Researcher: The target is a 2'-5' RNA ligase superfamily protein from Nakamurella: MPRLVVVLPLDPLPLGAGWHLNDWPLHVTVAPTFVIDAELPTVVGAVEPVMRSVPAFTVTAGPDEGFGRSGAIPVSLLEPSPILAGLHRALLGAIIGIGGVFDDPEYTGNHYRPHITMTKAARVHPGDRLHLRQATLVDMEPVGAERLRHVVRSWTLV

The starting binder is a nanobody: QVQLVESGGGLVQAGGSLRLSCAASESISSFDRMGWFRQAPGPEREFVATIFLDDGKTYYRNSVKGRFTISRDNAKNTVYLQMNNMKPEDTAVYYCAAKKSPGRFIESSIDYWGQGTQVTVSS

Modelled complex:
């Protein structure tokens, strides 16, 4: 069963873009990893109306935080954004409505903490104003000996 | 060519205070934001504080929030960093930074850098 995620990259990505799991471009996760027993067109059909309802918008990076068990995952929290929260909830409803199962449902809905995970190569700093203008559906499933992620659908937010 | 000139660095005892200044060679109101980075031996330059020059909103690295204050004086084209309750881990070369246009305030996106001023906090 495919494992998928919906993210807003800070820099737009081409369709079919791919990277190793450790080399994520900077992004905001809006629908965390889910598993679904459905074909890609079914998933796109549920997600696309949500994406068409959301304009391009700006978020502001807030303080640094440590996520995970020991706080070992460095992130930049985002200041509250009603557009981002609304997008998250609409995606949750659409994905659940077609039988999607989230890996970590306890971090969704009222407990959603939007953030940008820092990488070895890149980060954002407090106060950075980030223009989000693309959403992508990303395949989390490993390919061959390398753990690849790749963009299977994208939407320009207008 | 825009020049940024830092001053006010030096030696201070732990718990003490120091004020850095960054004088710009043109009006700071023409920039999107200014701020401070610092570099200790080993690590790359790290973000310290920033101020948006349109509305004066400020942001800080977690480890300095509540101790450091960034401010500006538009008439003098100067940005300040007031550093209070200083700790040995604040020891670094402090760099003034300015960005002309909106975007991320990261080392690779900074348009203008100062020369750096040494700050040393003795225990």

How does it sit?

Modeller: It lies against strands and loops around target residues 124 to 130, numbering each chain sequentially, without an antibody scheme. The binder's Arg33 in CDR1 and Arg104 and Phe105 in CDR3 converge on target Asp128. From CDR2, Phe52 and Asp55 meet target Arg129, and Tyr59 reaches target Glu79. Framework Phe47 rests on target His125 and Pro126. None of these binders has been made or assayed, so every structure and outcome is a prediction. Each mutant is compared with the template, the best design so far.

Researcher: Does R104Q cost us anything in binding?

Modeller: Yes, a great deal of predicted binding is lost. Binder Arg104 lies against target Val124, Asp128 and Leu130. With the shorter, neutral glutamine, the nanobody has no reliable placement, suggesting that reach or positive charge matters here.

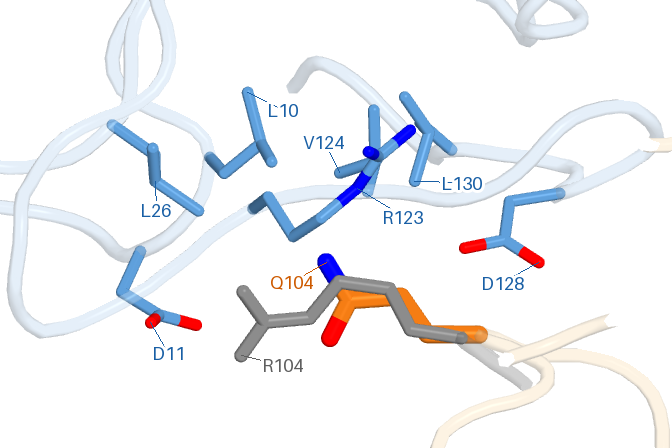
R104Q is shown with the old side chain gray, the new one orange, and target residues, including Val124, Asp128 and Leu130, blue. Each close-up shows one of several predicted models, with close polar atoms joined by dashes; the text goes by what most predictions agree on, which may be fewer bonds.

Researcher: Can R104Y be regarded as beneficial?

Modeller: No, it is predicted to be highly detrimental, and no convincing complex emerges. Tyrosine offers bulk for packing against target Val124 and Leu130, but presumably cannot replace a flexible, positive side chain beside Asp128.

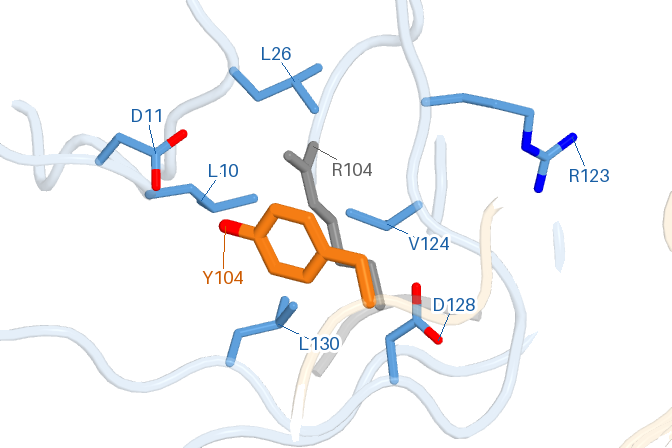
R104Y is shown among target Val124, Asp128 and Leu130.

Researcher: So if I introduce R104I, does binding go down?

Modeller: Yes, modelled binding drops sharply. Isoleucine might seem suited to the target's valine and leucine, yet the binder's position becomes uncertain. Hydrophobicity alone appears insufficient.

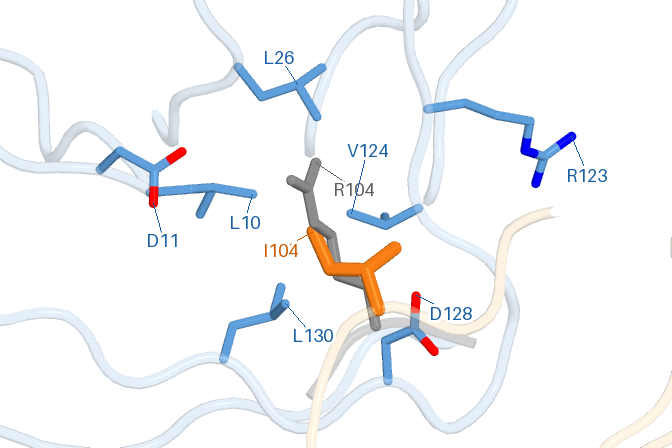
R104I is shown near target Leu10, Val124, Asp128 and Leu130.

Researcher: How does R33Y change affinity?

Modeller: It is expected to lower it greatly. Binder Arg33 forms a salt bridge with target Asp128 and a hydrogen bond to the Pro126 backbone. Tyrosine cannot make that charge pair, which may be why the mutant has no dependable docking.

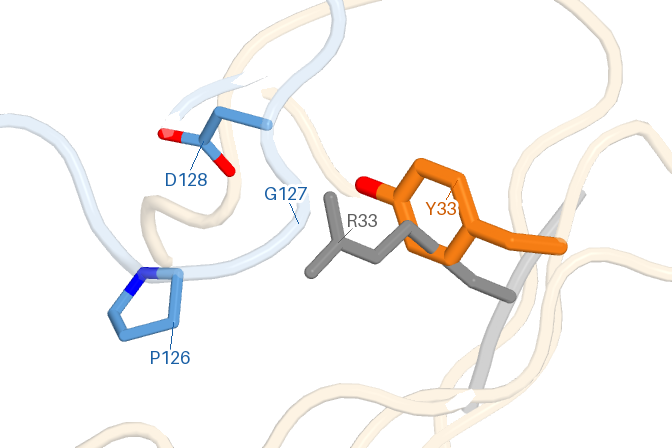
R33Y is shown beside target Pro126, Gly127 and Asp128.

Researcher: Sort K57Y+K99N+R104I into one of three bins: stronger binder, weaker binder, or no change.

Modeller: A much weaker binder, as predicted without any settled placement. In the template, Lys57 only grazes target Glu79, and Lys99 has no lasting contact. R104I is damaging alone and could account for the result; the accompanying changes do not rescue it.

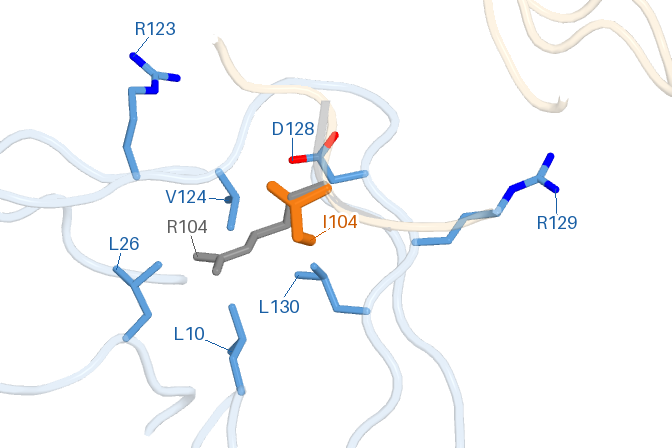
R104I is shown near target Val124, Asp128 and Leu130, with the mutant laid onto the template's pose.

Researcher: Does G103A cost us any binding?

Modeller: Yes, predicted binding falls. Gly103 in the binder's CDR3 brushes target Asp128 and Arg129, whereas alanine keeps no steady contact. Binder Arg33 also loses its hydrogen bond to the target's Pro126 backbone. The added methyl may disturb a loop shape that glycine allows.

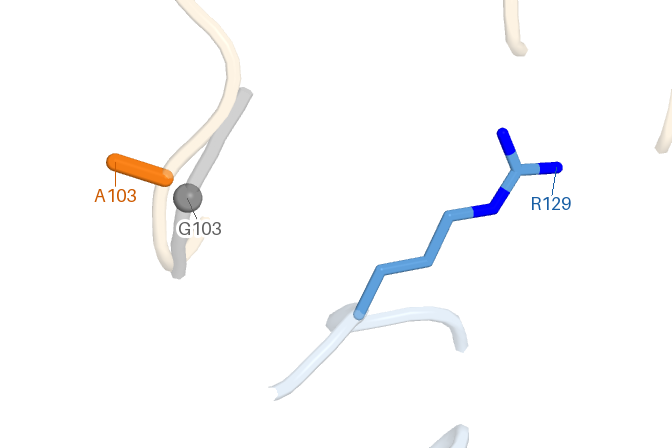
G103A is shown beside target Arg129.

Researcher: Is F52S+Y59H+R104S beneficial for engaging the target?

Modeller: No, it is computed to be very detrimental. Binder Phe52 lies against target Gly127 and Arg129, while Tyr59 covers target Thr60, Glu79, Pro126 and Gly127 and hydrogen-bonds to Glu79. Shrinking both along with Arg104 leaves no credible arrangement, and their effects cannot be separated.

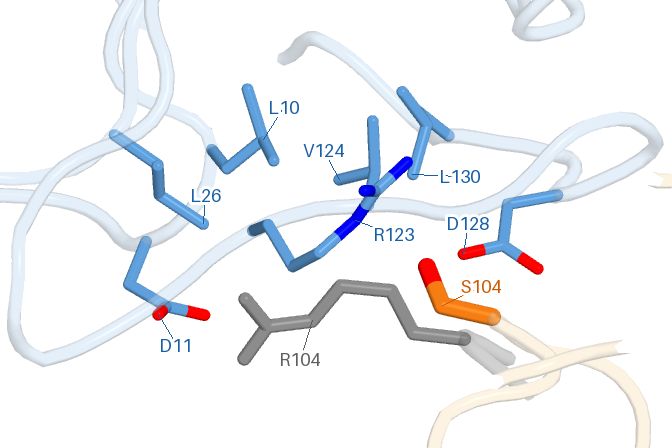
R104S is shown near target Val124, Asp128 and Leu130, with the mutant superimposed on the template's pose.

Researcher: If I introduce F52Y+R104K+I106Y, does binding go down?

Modeller: Yes, it drops steeply in the prediction, with no clear binding mode. Lysine keeps the charge of binder Arg104 but lacks its broad guanidinium group. That may matter, though the added hydroxyl at 52 could also contribute, as could replacing Ile106, which skims target Arg123 and His125.

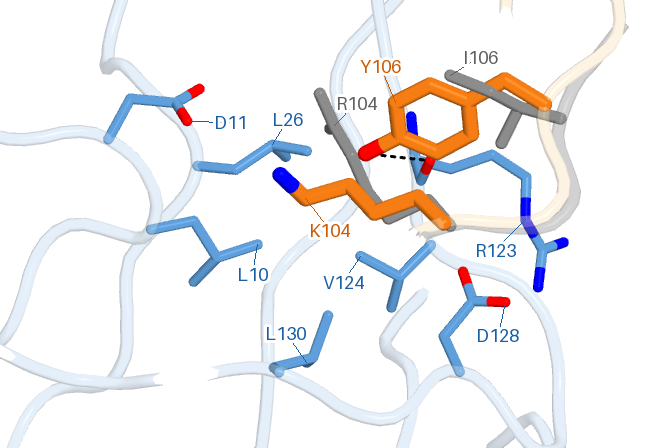
R104K+I106Y is shown with target Arg123, Val124, Asp128 and Leu130.

Researcher: How does F52L change affinity?

Modeller: It raises predicted affinity, and this mutant becomes the template. Leucine gives up the ring's packing against target Gly127 and Arg129, only brushing the latter. Elsewhere, binder Gly103 gains a backbone-to-backbone hydrogen bond with target Arg129, and binder Asn62 packs against target Asp64. However, binder Arg33 loses its bonds to target Pro126 and Asp128 and sits near the like-charged Arg129. The smaller side chain may let the interface resettle, but these mixed contacts do not clearly explain the gain.

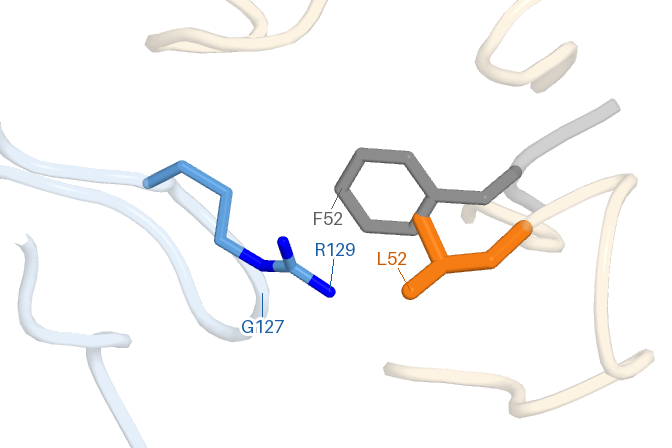
F52L is shown beside target Gly127 and Arg129.

Researcher: Which bin does R33N belong in: stronger, weaker, or no change?

Modeller: Far weaker, by prediction. In this template, Arg33 hydrogen-bonds to the target's Gly127 backbone. Asparagine removes the possible repulsion from target Arg129, yet yields no trustworthy complex. It may be too short to reach that backbone.

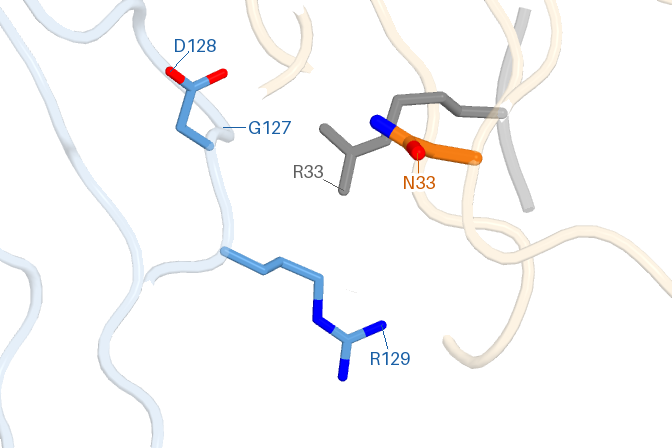
R33N is shown with target Gly127, Asp128 and Arg129.

Researcher: Does D32Y+K99R+I106N cost us anything in binding?

Modeller: No, it gains predicted binding, and all three changes join F52L in the template. In CDR1, Asp32 has no stable contact, whereas Tyr32 packs against target Arg129 and hydrogen-bonds to it. Binder position 99 still has no steady partner, and Asn106 only grazes target His125. Binder Arg33 recovers its bonds to target Pro126 and Asp128, packs against Gly127 and no longer crowds Arg129. The binder does lose a Lys57 salt bridge to target Glu79 and the Asn62 packing against target Asp64. Tyr32 is a plausible contributor, but no mutant isolates it.

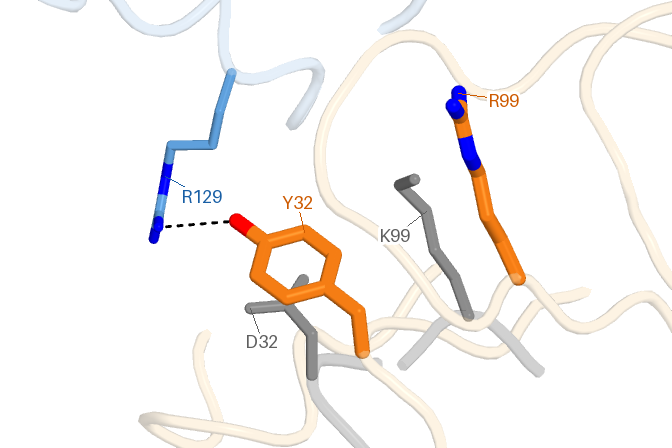
D32Y+K99R is shown with target Arg129.

Researcher: Can D55H+Y59E+F105S be regarded as beneficial?

Modeller: No, it is modelled as severely detrimental, with no assured placement. Histidine removes the acid that pairs binder Asp55 with target Arg129, and glutamate replaces the Tyr59 ring with a negative charge near target Glu79. Either could hurt. Binder Phe105 bonds to target Asp128 through its backbone, so serine's effect is harder to infer.

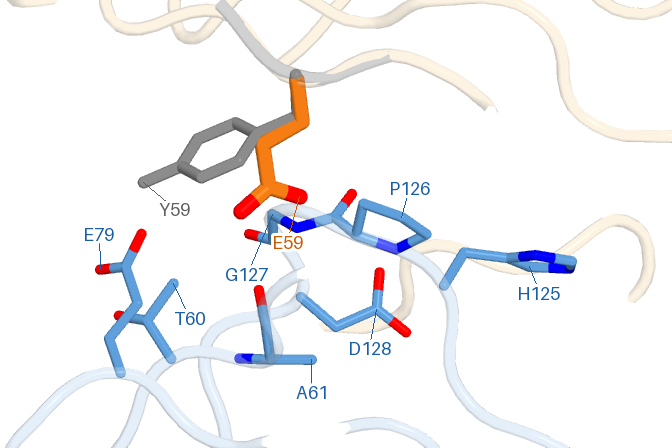
Y59E is shown near target Thr60, Glu79 and Pro126, with the mutant laid onto the template's pose.

Researcher: So if I introduce R33H+D55P+Y59F, does binding go down?

Modeller: Yes, expected binding plunges, and the docking is unresolved. The changes remove the binder groups that form salt bridges with target Asp128 and Arg129, plus the hydroxyl available to target Glu79. Proline may also distort CDR2. No single change can be assigned the loss.

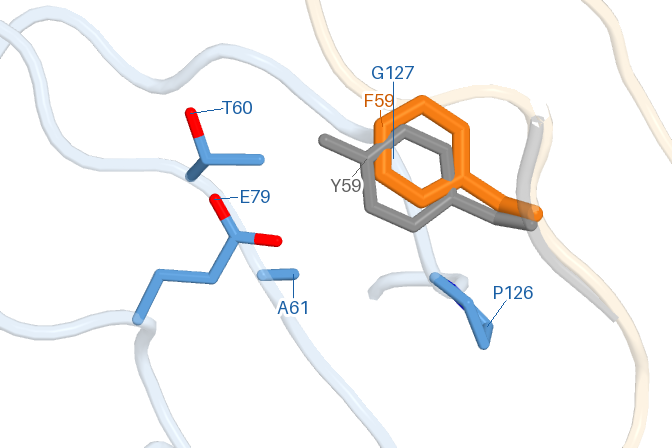
Y59F is shown near target Thr60, Glu79 and Gly127, with the mutant superimposed on the template's pose.

Researcher: How does L52K+G103D+N106I change affinity?

Modeller: It lowers computed affinity greatly, leaving no well-defined complex. The template's contacts here are all light: Leu52 with target Gly127 and Arg129, Gly103 with target Asp128 and Arg129, and Asn106 with target His125. Lysine near Arg129 and aspartate near Asp128 could each be repelled, and losing glycine may strain the loop, as suggested for G103A.

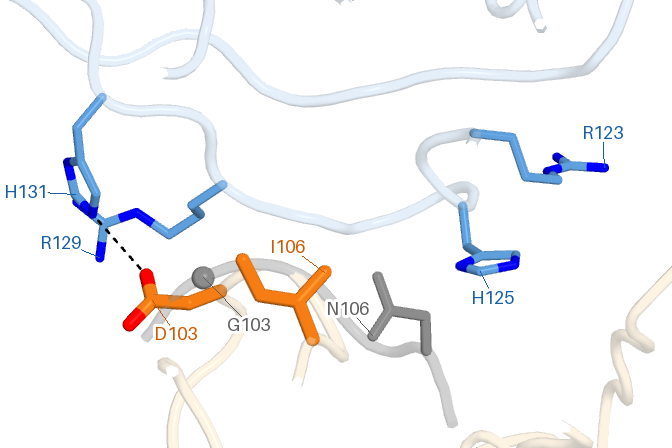
G103D+N106I is shown with target Arg123, His125, Arg129 and His131.

Researcher: Sort Y32W+R33N+R104N: stronger binder, weaker binder, or no change.

Modeller: A far weaker predicted binder, without a reliable orientation. In this template, Arg104 packs against target Leu10, Asp128 and Leu130 and forms a salt bridge with Asp11. Losing it along with binder Arg33 probably explains much of the drop, since every single substitution tried at either is damaging. That obscures whether tryptophan could replace Tyr32 against target Arg129.

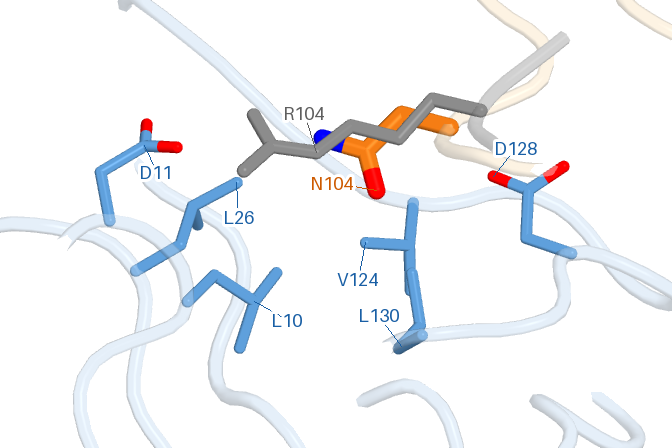
R104N is shown among target Leu10, Asp11, Asp128 and Leu130.

Researcher: Which design comes out best overall?

Modeller: The one carrying D32Y+F52L+K99R+I106N: QVQLVESGGGLVQAGGSLRLSCAASESISSFYRMGWFRQAPGPEREFVATILLDDGKTYYRNSVKGRFTISRDNAKNTVYLQMNNMKPEDTAVYYCAARKSPGRFNESSIDYWGQGTQVTVSS

It is predicted to bind far better than the start, with moderate confidence in its interface.

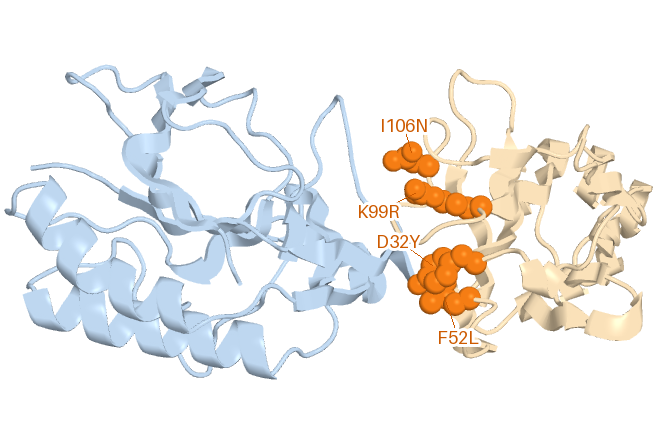
The whole complex shows the target in pale blue, the binder in pale orange, and the side chains of D32Y+F52L+K99R+I106N as orange spheres.

Researcher: What does this target want from a binder?

Modeller: The predictions favor arginines at binder positions 33 and 104. The first pairs with target Asp128 and bonds to the Pro126 and Gly127 backbone; the second combines packing against target Leu10 and Leu130 with a salt bridge to Asp11. Target Arg129 is met by the binder's Tyr32 ring and two acids, Asp54 and Asp55. Binder Phe47 and Tyr59 supply aromatic packing around target Pro126, with Tyr59 also bonding to Glu79, while binder Asn62 and the Phe105 backbone add hydrogen bonds. These supporting roles rest on modelled contacts, as no single change tests them.

The predictions also favor leucine over phenylalanine at binder position 52 and glycine over alanine at 103. They argue against replacing either arginine and, more tentatively, against placing like charges beside target Glu79, Asp128 or Arg129.